# Side-chain substitutions in a minibinder against ribosomal protein bS18

The surface that this binder covered on small ribosomal subunit protein bS18 centred on a largely hydrophobic loop near the C-terminus, bordered by charged side chains from neighbouring helices and loops. The 78-residue minibinder met it with three helices and the loop joining the first two.

Target sequence: MVRKQTKCRFCNDENLEIDYKNVDLLKQFISDTGKILPRRVTKVCLKHQRKLSKEIKRAREMALIPFVVDIYK

Starting binder: SRKEEEKKEREELNFIDEQIEKNKDWLMKNGMKAIERLTEKGLRKLKRSFKKQIKKTKSPVAKEYFKEALKRVEEKLQ

Folding the sequences together gives this model.
Amino acid sequence: MVRKQTKCRFCNDENLEIDYKNVDLLKQFISDTGKILPRRVTKVCLKHQRKLSKEIKRAREMALIPFVVDIYK
Amino acid sequence: SRKEEEKKEREELNFIDEQIEKNKDWLMKNGMKAIERLTEKGLRKLKRSFKKQIKKTKSPVAKEYFKEALKRVEEKLQ
Repeated sequence: MVRKQTKCRFCNDENLEIDYKNVDLLKQFISDTGKILPRRVTKVCLKHQRKLSKEIKRAREMALIPFVVDIYK
Repeated sequence: SRKEEEKKEREELNFIDEQIEKNKDWLMKNGMKAIERLTEKGLRKLKRSFKKQIKKTKSPVAKEYFKEALKRVEEKLQ
């Protein structure tokens, strides 16, 4: 049996929900320009990283988090 | 019921509008950081994204934000 990543906050806290409306939570997983941080930084399991990405993208469409483009100097 | 669904949708939009107003300064500050770091190609891509959201969004508060952000991008492109 494969164990979940023990450091994943969302695996270890059932009351912590990944939701696009929770801007304060989502801000912890984005850079200062709004890019989604990689798993090595977020320390979340793949399942929750996928959910996090989905909710952040929804938040962008609702003007809760800035839009991101990949073309920086 | 239909009335419950309409009430929930209205409450969700009101919450979203409140969060945008609460975070407006943060949104603009982070948007300006991104705009200053973007190439001209990046600015044009961002301009298209904002135009799309202005047409798509149901929230008047979000639309106002996207219009202001678009104005800032257009000023940088000049």

Every structure and every effect on binding described here was computed, not measured. Each variant was made from the best design so far, called the incumbent, and compared with it. Substitutions were always in the binder and were carried forward only where stated.

1. Q19F + K33H changed two residues in helix 1. Q19 had rested on target L64, and K33 had formed a salt bridge with target D32. With this pair, predicted binding got worse. The variant could not be placed reliably on the target, so there were no new contacts to show which substitution was responsible.

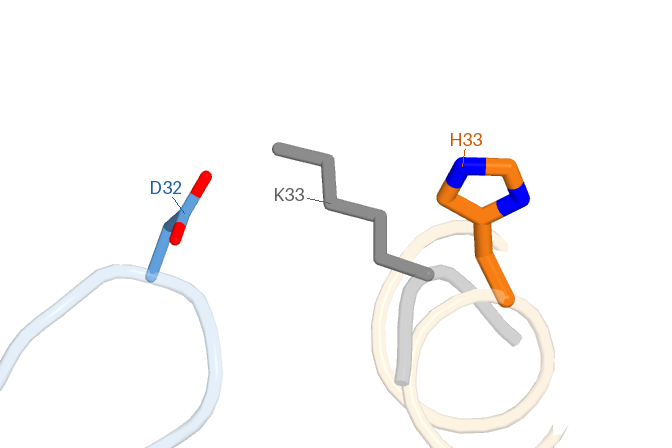
K33H beside target D32, with the variant laid onto the earlier design's pose, the old side chain gray, the new one orange and the target residue blue. Each close-up shows one of several predicted models, with close polar atoms joined by dashes; the text goes by what most predictions agree on, which may be fewer bonds.

2. L27F + F66L swapped aliphatic and aromatic side chains. L27 in helix 1 had touched target A63, I65 and P66, while F66 in helix 3 had touched target A63 and F67. The sequence containing both was predicted to bind more loosely. No trustworthy complex emerged. Since both positions stayed hydrophobic, shape probably mattered at one or both.

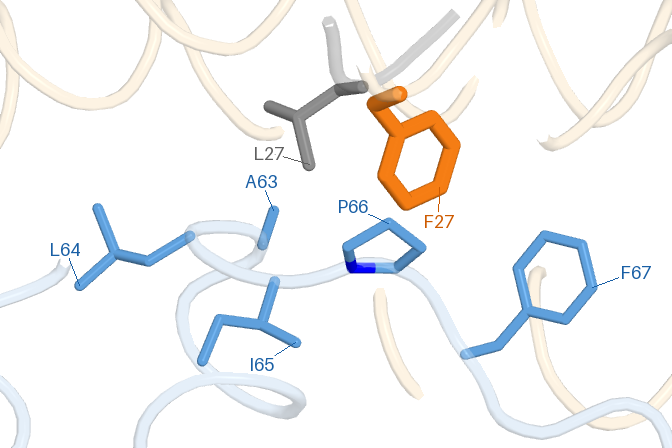
L27F with target A63, L64, I65, P66 and F67.

3. E12D shortened an acidic side chain in helix 1 that had hydrogen-bonded to target Y20. It rendered the binder neither more nor less potent in the prediction. D12 formed a salt bridge with target K21 instead, but binder K8 also came near that lysine. The new attraction may have been offset by this repulsion and the lost hydrogen bond.

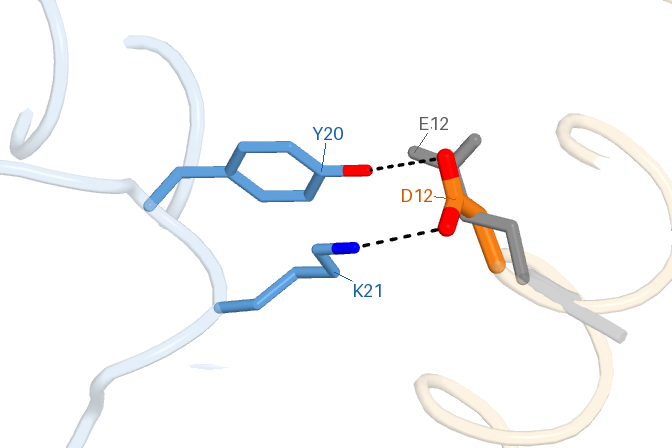
E12D with target Y20 and K21.

4. S49I + F66M altered two neighbours of target F67: S49 in helix 2, and F66, which had also touched target A63. Computed affinity showed no real departure from the incumbent. I49 still lay against target F67, M66 only grazed target E61, and binder L27 gained contact with target L64. Gains and losses in packing may have cancelled.

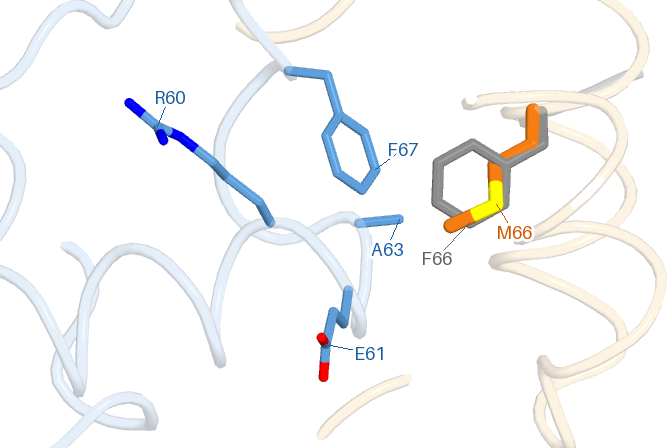
F66M with target R60, E61, A63 and F67.

5. G31Q added a side chain in helix 1 where glycine had made no steady contact. Relative to the incumbent, predicted binding improved greatly. Q31 lay against target P66 and hydrogen-bonded to the backbone of target F67. Loops often leave backbone groups available, and glutamine apparently had the reach and the polar tip to use one. It may also have steadied the helix. This variant became the incumbent.

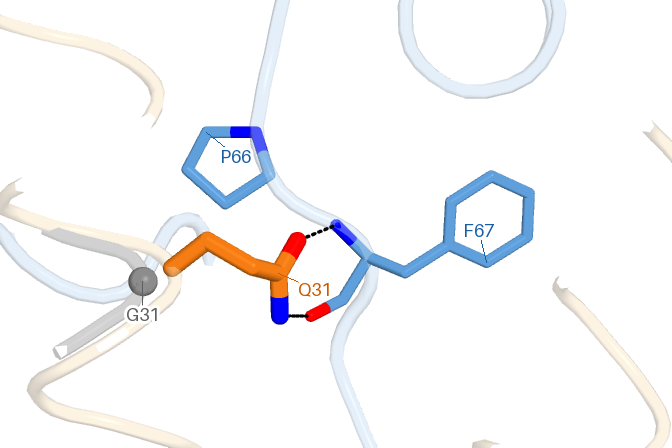
G31Q with target P66 and F67.

6. Q31A + L38N trimmed the glutamine that had engaged target P66 and F67, and replaced a loop leucine that had touched target V69 and I71. Adding the pair was expected to make binding far weaker. A31 had no steady partner, and N38 kept only target I71. Binder N30 shifted from target D32 to P66, binder K33 lost its salt bridge, and binder F66 left target F67. Losing the glutamine was a likely cause, given variant 5, although the two effects were not separated.

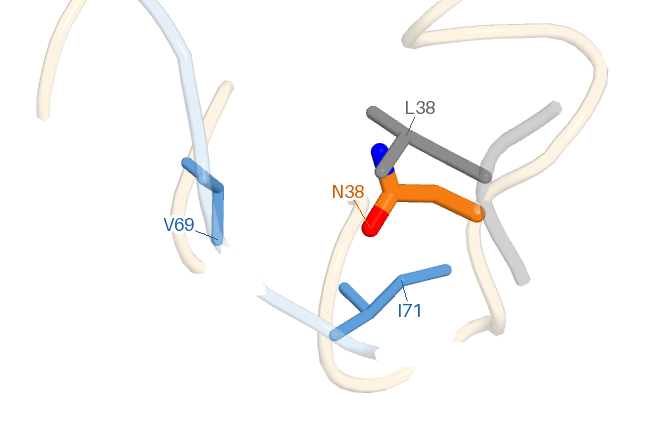
L38N with target V69 and I71.

7. W26D put a small acid in place of the helix 1 tryptophan that had covered target K27, I30 and P66. Here, modelled binding got worse. D26 made no lasting contact, binder N23 lost its hydrogen bond to target K27, and binder F66 lost contact with target F67. A negative charge near the target lysine was apparently no substitute for the broad packing surface of the ring.

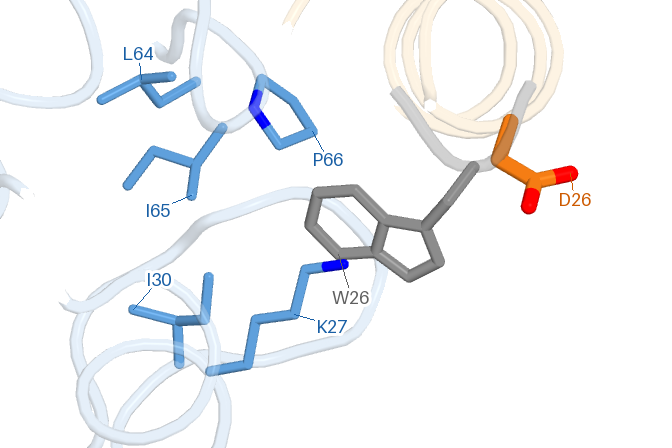
W26D with target K27, I30, L64, I65 and P66.

8. G42D replaced a helix 2 glycine that had only brushed target V69. The resulting sequence was predicted to bind about as tightly as the incumbent. D42 reached target I71 and binder W26 picked up target I65, while binder F66 slipped off target F67. A carboxylate beside a hydrophobic side chain probably had little to offer.

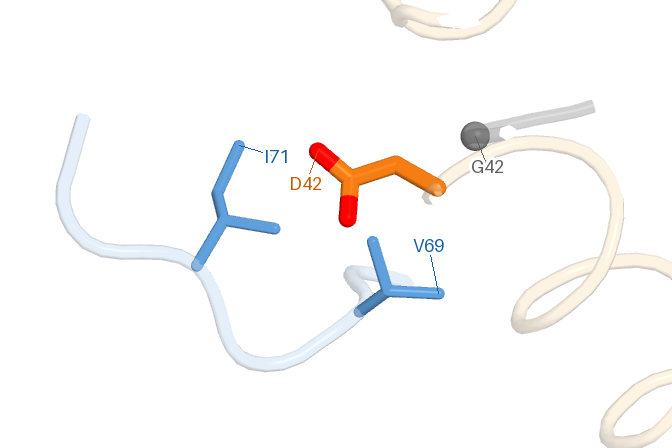
G42D with target V69 and I71.

9. L27R + Q31H + A62Y changed three residues facing the central stretch of the site. L27 had contacted target A63, I65 and P66, Q31 had engaged target P66 and F67, and A62 in helix 3 had lightly touched target M62 and A63. The trio rendered the binder far less potent in the prediction, and no dependable pose was found. A charge in a hydrophobic patch, a lost hydrogen bond and crowding by tyrosine were all possible reasons.

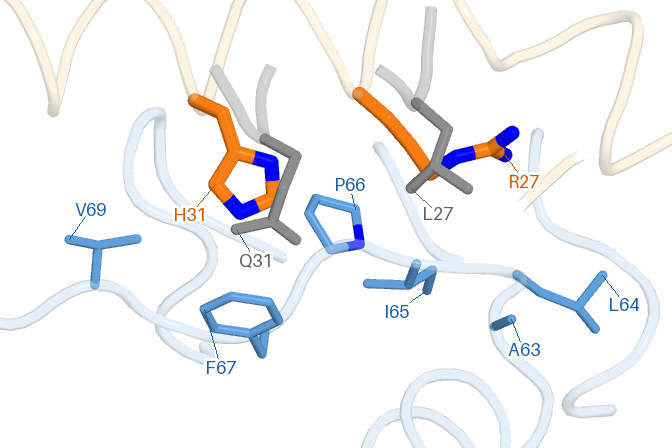
L27R and Q31H with target A63, L64, I65, P66, F67 and V69.

10. K33H, this time alone, replaced the lysine that had paired with target D32. Computed affinity stayed about level with the incumbent. H33 only skimmed target D32 and T33, and binder L27 lost target A63. Meanwhile, binder W26 and T39 gained target I65 and I71, respectively, and binder R37 formed a backbone hydrogen bond with target K73. The salt bridge thus seemed dispensable, which cast suspicion on Q19F in variant 1.

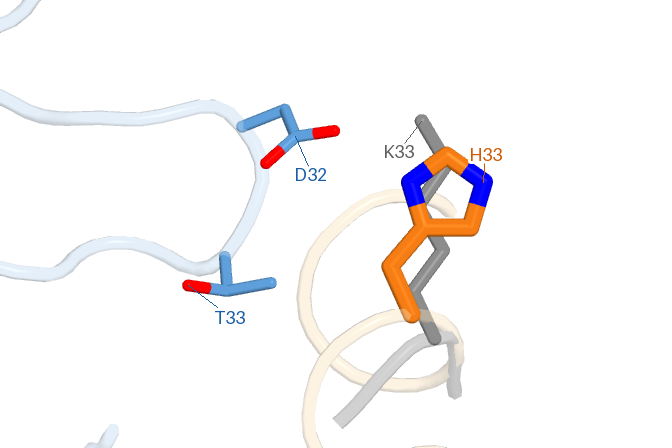
K33H with target D32 and T33.

11. L46T put a smaller, more polar residue in helix 2, where leucine had leaned on target F67 and V69. Relative to the incumbent, predicted binding was essentially unchanged. T46 kept only a faint contact with target V69, and binder W26 gained target I65. The leucine may have mattered little because several other binder residues also surrounded target F67.

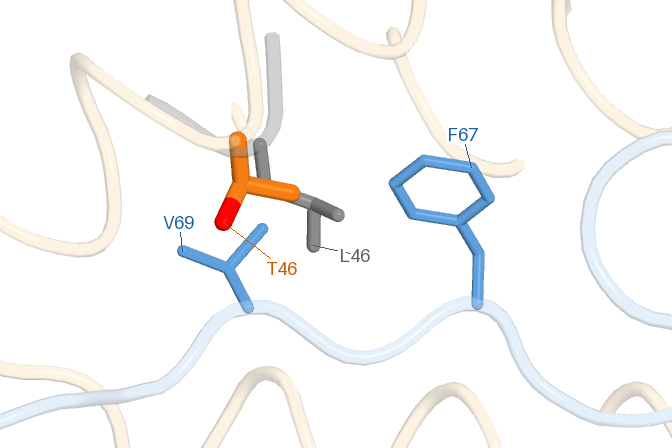
L46T with target F67 and V69.

12. F15M + L38F + A62L spanned helix 1, the loop and helix 3. F15 had rested on target K21, L38 on target V69 and I71, and A62 had just reached target M62 and A63. Adding these substitutions was expected to weaken binding greatly. The complex could not be modelled with confidence. Extra bulk at binder position 38 or 62 may have interfered, but no contacts were available to confirm it.

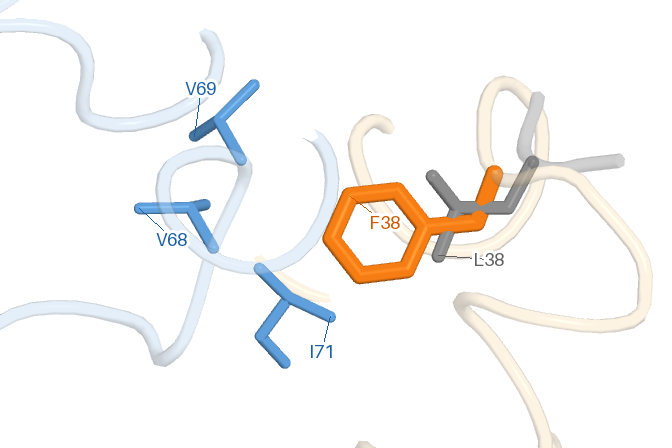
L38F with target V68, V69 and I71.

13. F15Y + L38D + Q53I again changed the residues touching target K21, V69 and I71, along with Q53 in helix 2, which had lain against target E61 and F67. For this combination, predicted binding stayed about where it was. Y15 and I53 kept their predecessors' partners, whereas D38 had no steady contact. Binder W26 traded target I30 for I65, and binder N23 lost its bond to target K27. The packing of binder L38 appeared inessential.

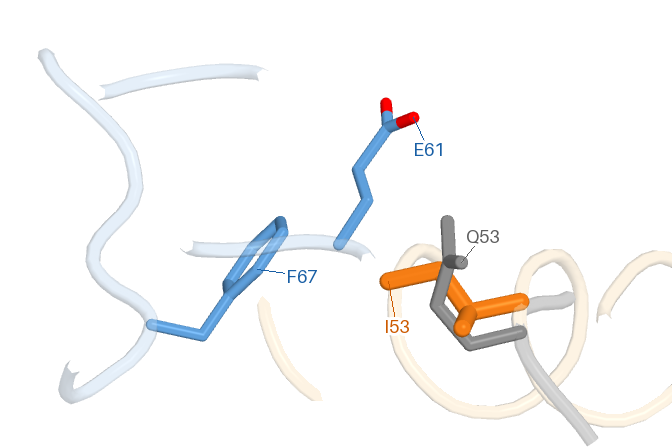
Q53I with target E61 and F67.

14. N23W + K33E + F66I altered both polar and hydrophobic contacts. N23 in helix 1 had hydrogen-bonded to target K27 and the backbone of target L64, K33 had paired with target D32, and F66 had touched target A63 and F67. This sequence was predicted to bind far more loosely, and its placement was uncertain. Repulsion between E33 and target D32, or a poor fit of the branched I66, could have contributed, but neither was tested alone.

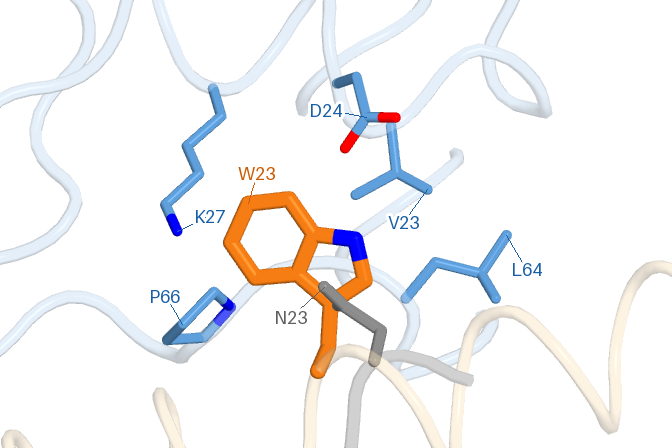
N23W with target V23, D24, K27, L64 and P66.

15. I16T + L27F + Q53F replaced three packing residues. I16 in helix 1 had touched target Y20 and M62, L27 target A63, I65 and P66, and Q53 target E61 and F67. Together the substitutions sharply reduced predicted binding potency. T16 kept only target M62, while both phenylalanines retained the old partners. Binder K33 lost its salt bridge and binder S49 left target F67, though some contacts formed elsewhere. These shifts did not readily explain so large a decline, but L27F had also been part of the setback in variant 2.

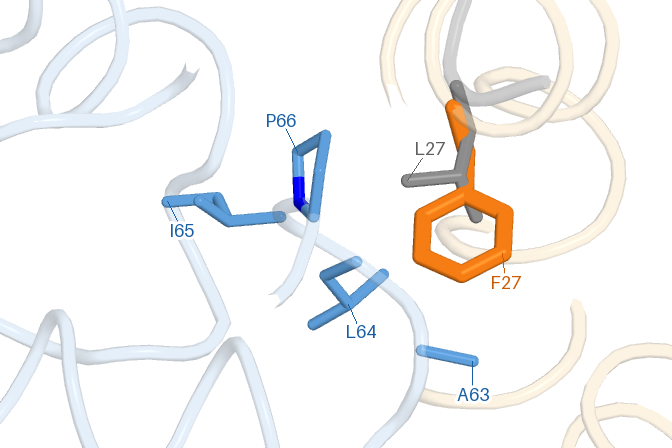
L27F with target A63, L64, I65 and P66.

16. N23F + Y65A removed the asparagine that had bonded to target K27 and L64, and a helix 3 tyrosine that had covered target A63. Computed affinity fell far below that of the incumbent. No reliable arrangement of the two chains was obtained. Removing the tyrosine ring may have left a gap over target A63, although the effect of N23F could not be separated from it.

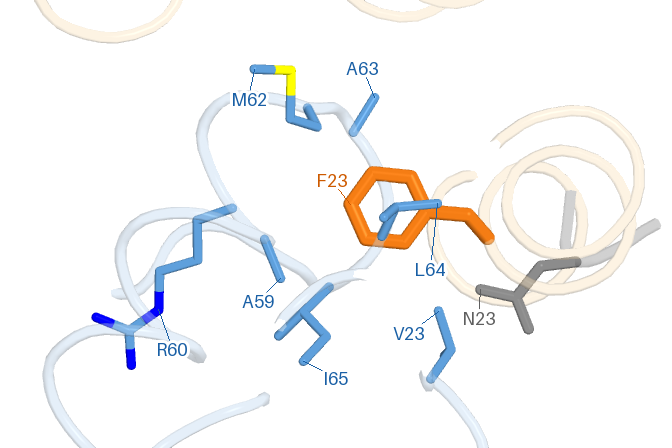
N23F, with the variant laid onto the earlier design's pose, beside target V23, A59, R60, M62, A63, L64 and I65.

17. N23W + L38G replaced the same hydrogen-bonding asparagine and removed the loop side chain that had touched target V69 and I71. Relative to the incumbent, predicted binding improved. W23 lay across target V23, D24 and K27, while G38 lightly touched target V69 through Y72. Binder T39 gained a backbone-to-backbone hydrogen bond with target D70, and binder I20 and R37 reached target L64 and I71, respectively. Glycine may have let the loop settle along the target, though the tryptophan could also have helped. Both substitutions entered the new incumbent.

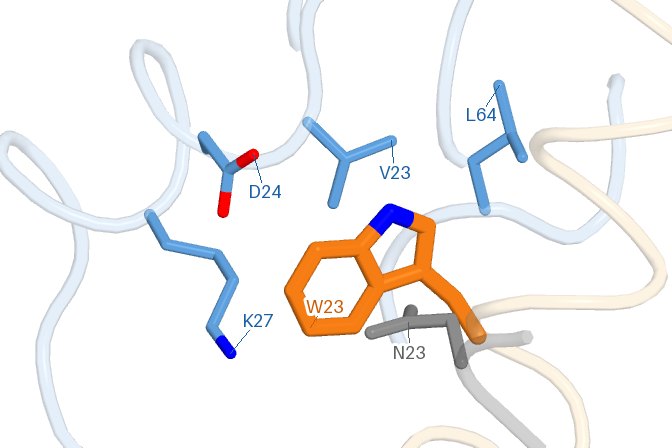
N23W with target V23, D24, K27 and L64.

18. W23N + I35V + T39S restored the asparagine and shortened two other side chains. W23 had covered target V23, D24 and K27, and I35 in helix 1 had grazed target V69. T39 in the loop had paired with the backbone of target D70 and touched target I71 and Y72. Adding these changes was expected to make binding tighter. N23 regained its bonds to target K27 and L64, and V35 remained marginal. S39 kept the backbone pairing, added hydrogen bonds to the backbone of target D70 and Y72, and touched target I71 and K73. Binder K33 gained target T33, while binder R37 lost target I71. The richer hydrogen bonding plausibly explained the gain, although no substitution was isolated. All three were kept.

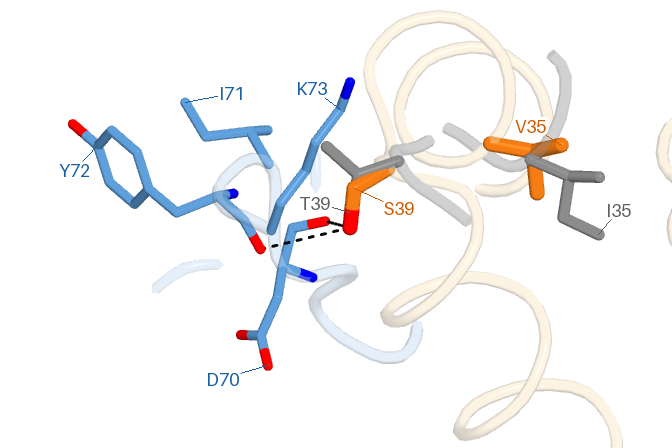
T39S and I35V with target D70, I71, Y72 and K73.

Variant 18 was the best design overall. It differed from the start by G31Q + I35V + L38G + T39S, was predicted to bind far more strongly, and had a confidently modelled interface.

Final binder: SRKEEEKKEREELNFIDEQIEKNKDWLMKNQMKAVERGSEKGLRKLKRSFKKQIKKTKSPVAKEYFKEALKRVEEKLQ

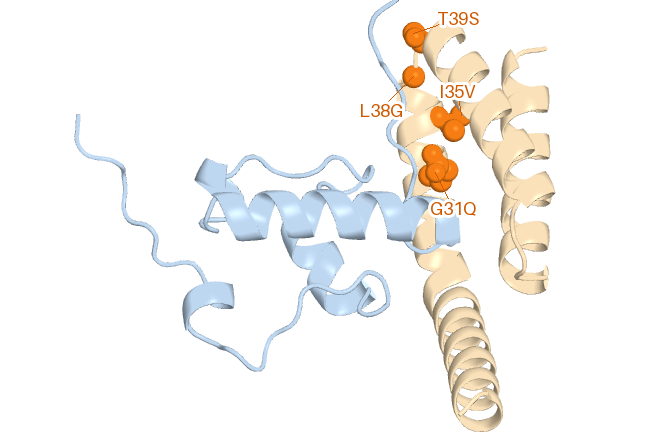
The whole final complex, with the target pale blue, the binder pale orange and the side chains that differ from the start as orange spheres.

Taken together, the predictions favored a binder that covered target A63 through V69 with well-fitted hydrophobic side chains and hydrogen-bonded to the target's exposed backbone. The clearest evidence supported glutamine at binder position 31, reaching the backbone of target F67, and tryptophan at 26, spanning target K27, I30, I65 and P66. Binder I16, I20, L27, F50, Y65 and F66 supplied further packing. Combined substitutions also favored small loop residues, glycine at 38 and serine at 39, alongside target D70 through K73. Binder position 23 accepted either a hydrogen-bonding asparagine or, together with G38, a tryptophan.

The predictions were largely indifferent to E12D, K33H, G42D and L46T, so a visible contact was not always an important one. They disfavored aspartate at binder position 26 and, with less certainty about the individual causes, combinations that replaced Q31, put arginine or phenylalanine at 27, enlarged A62 or removed the ring of Y65.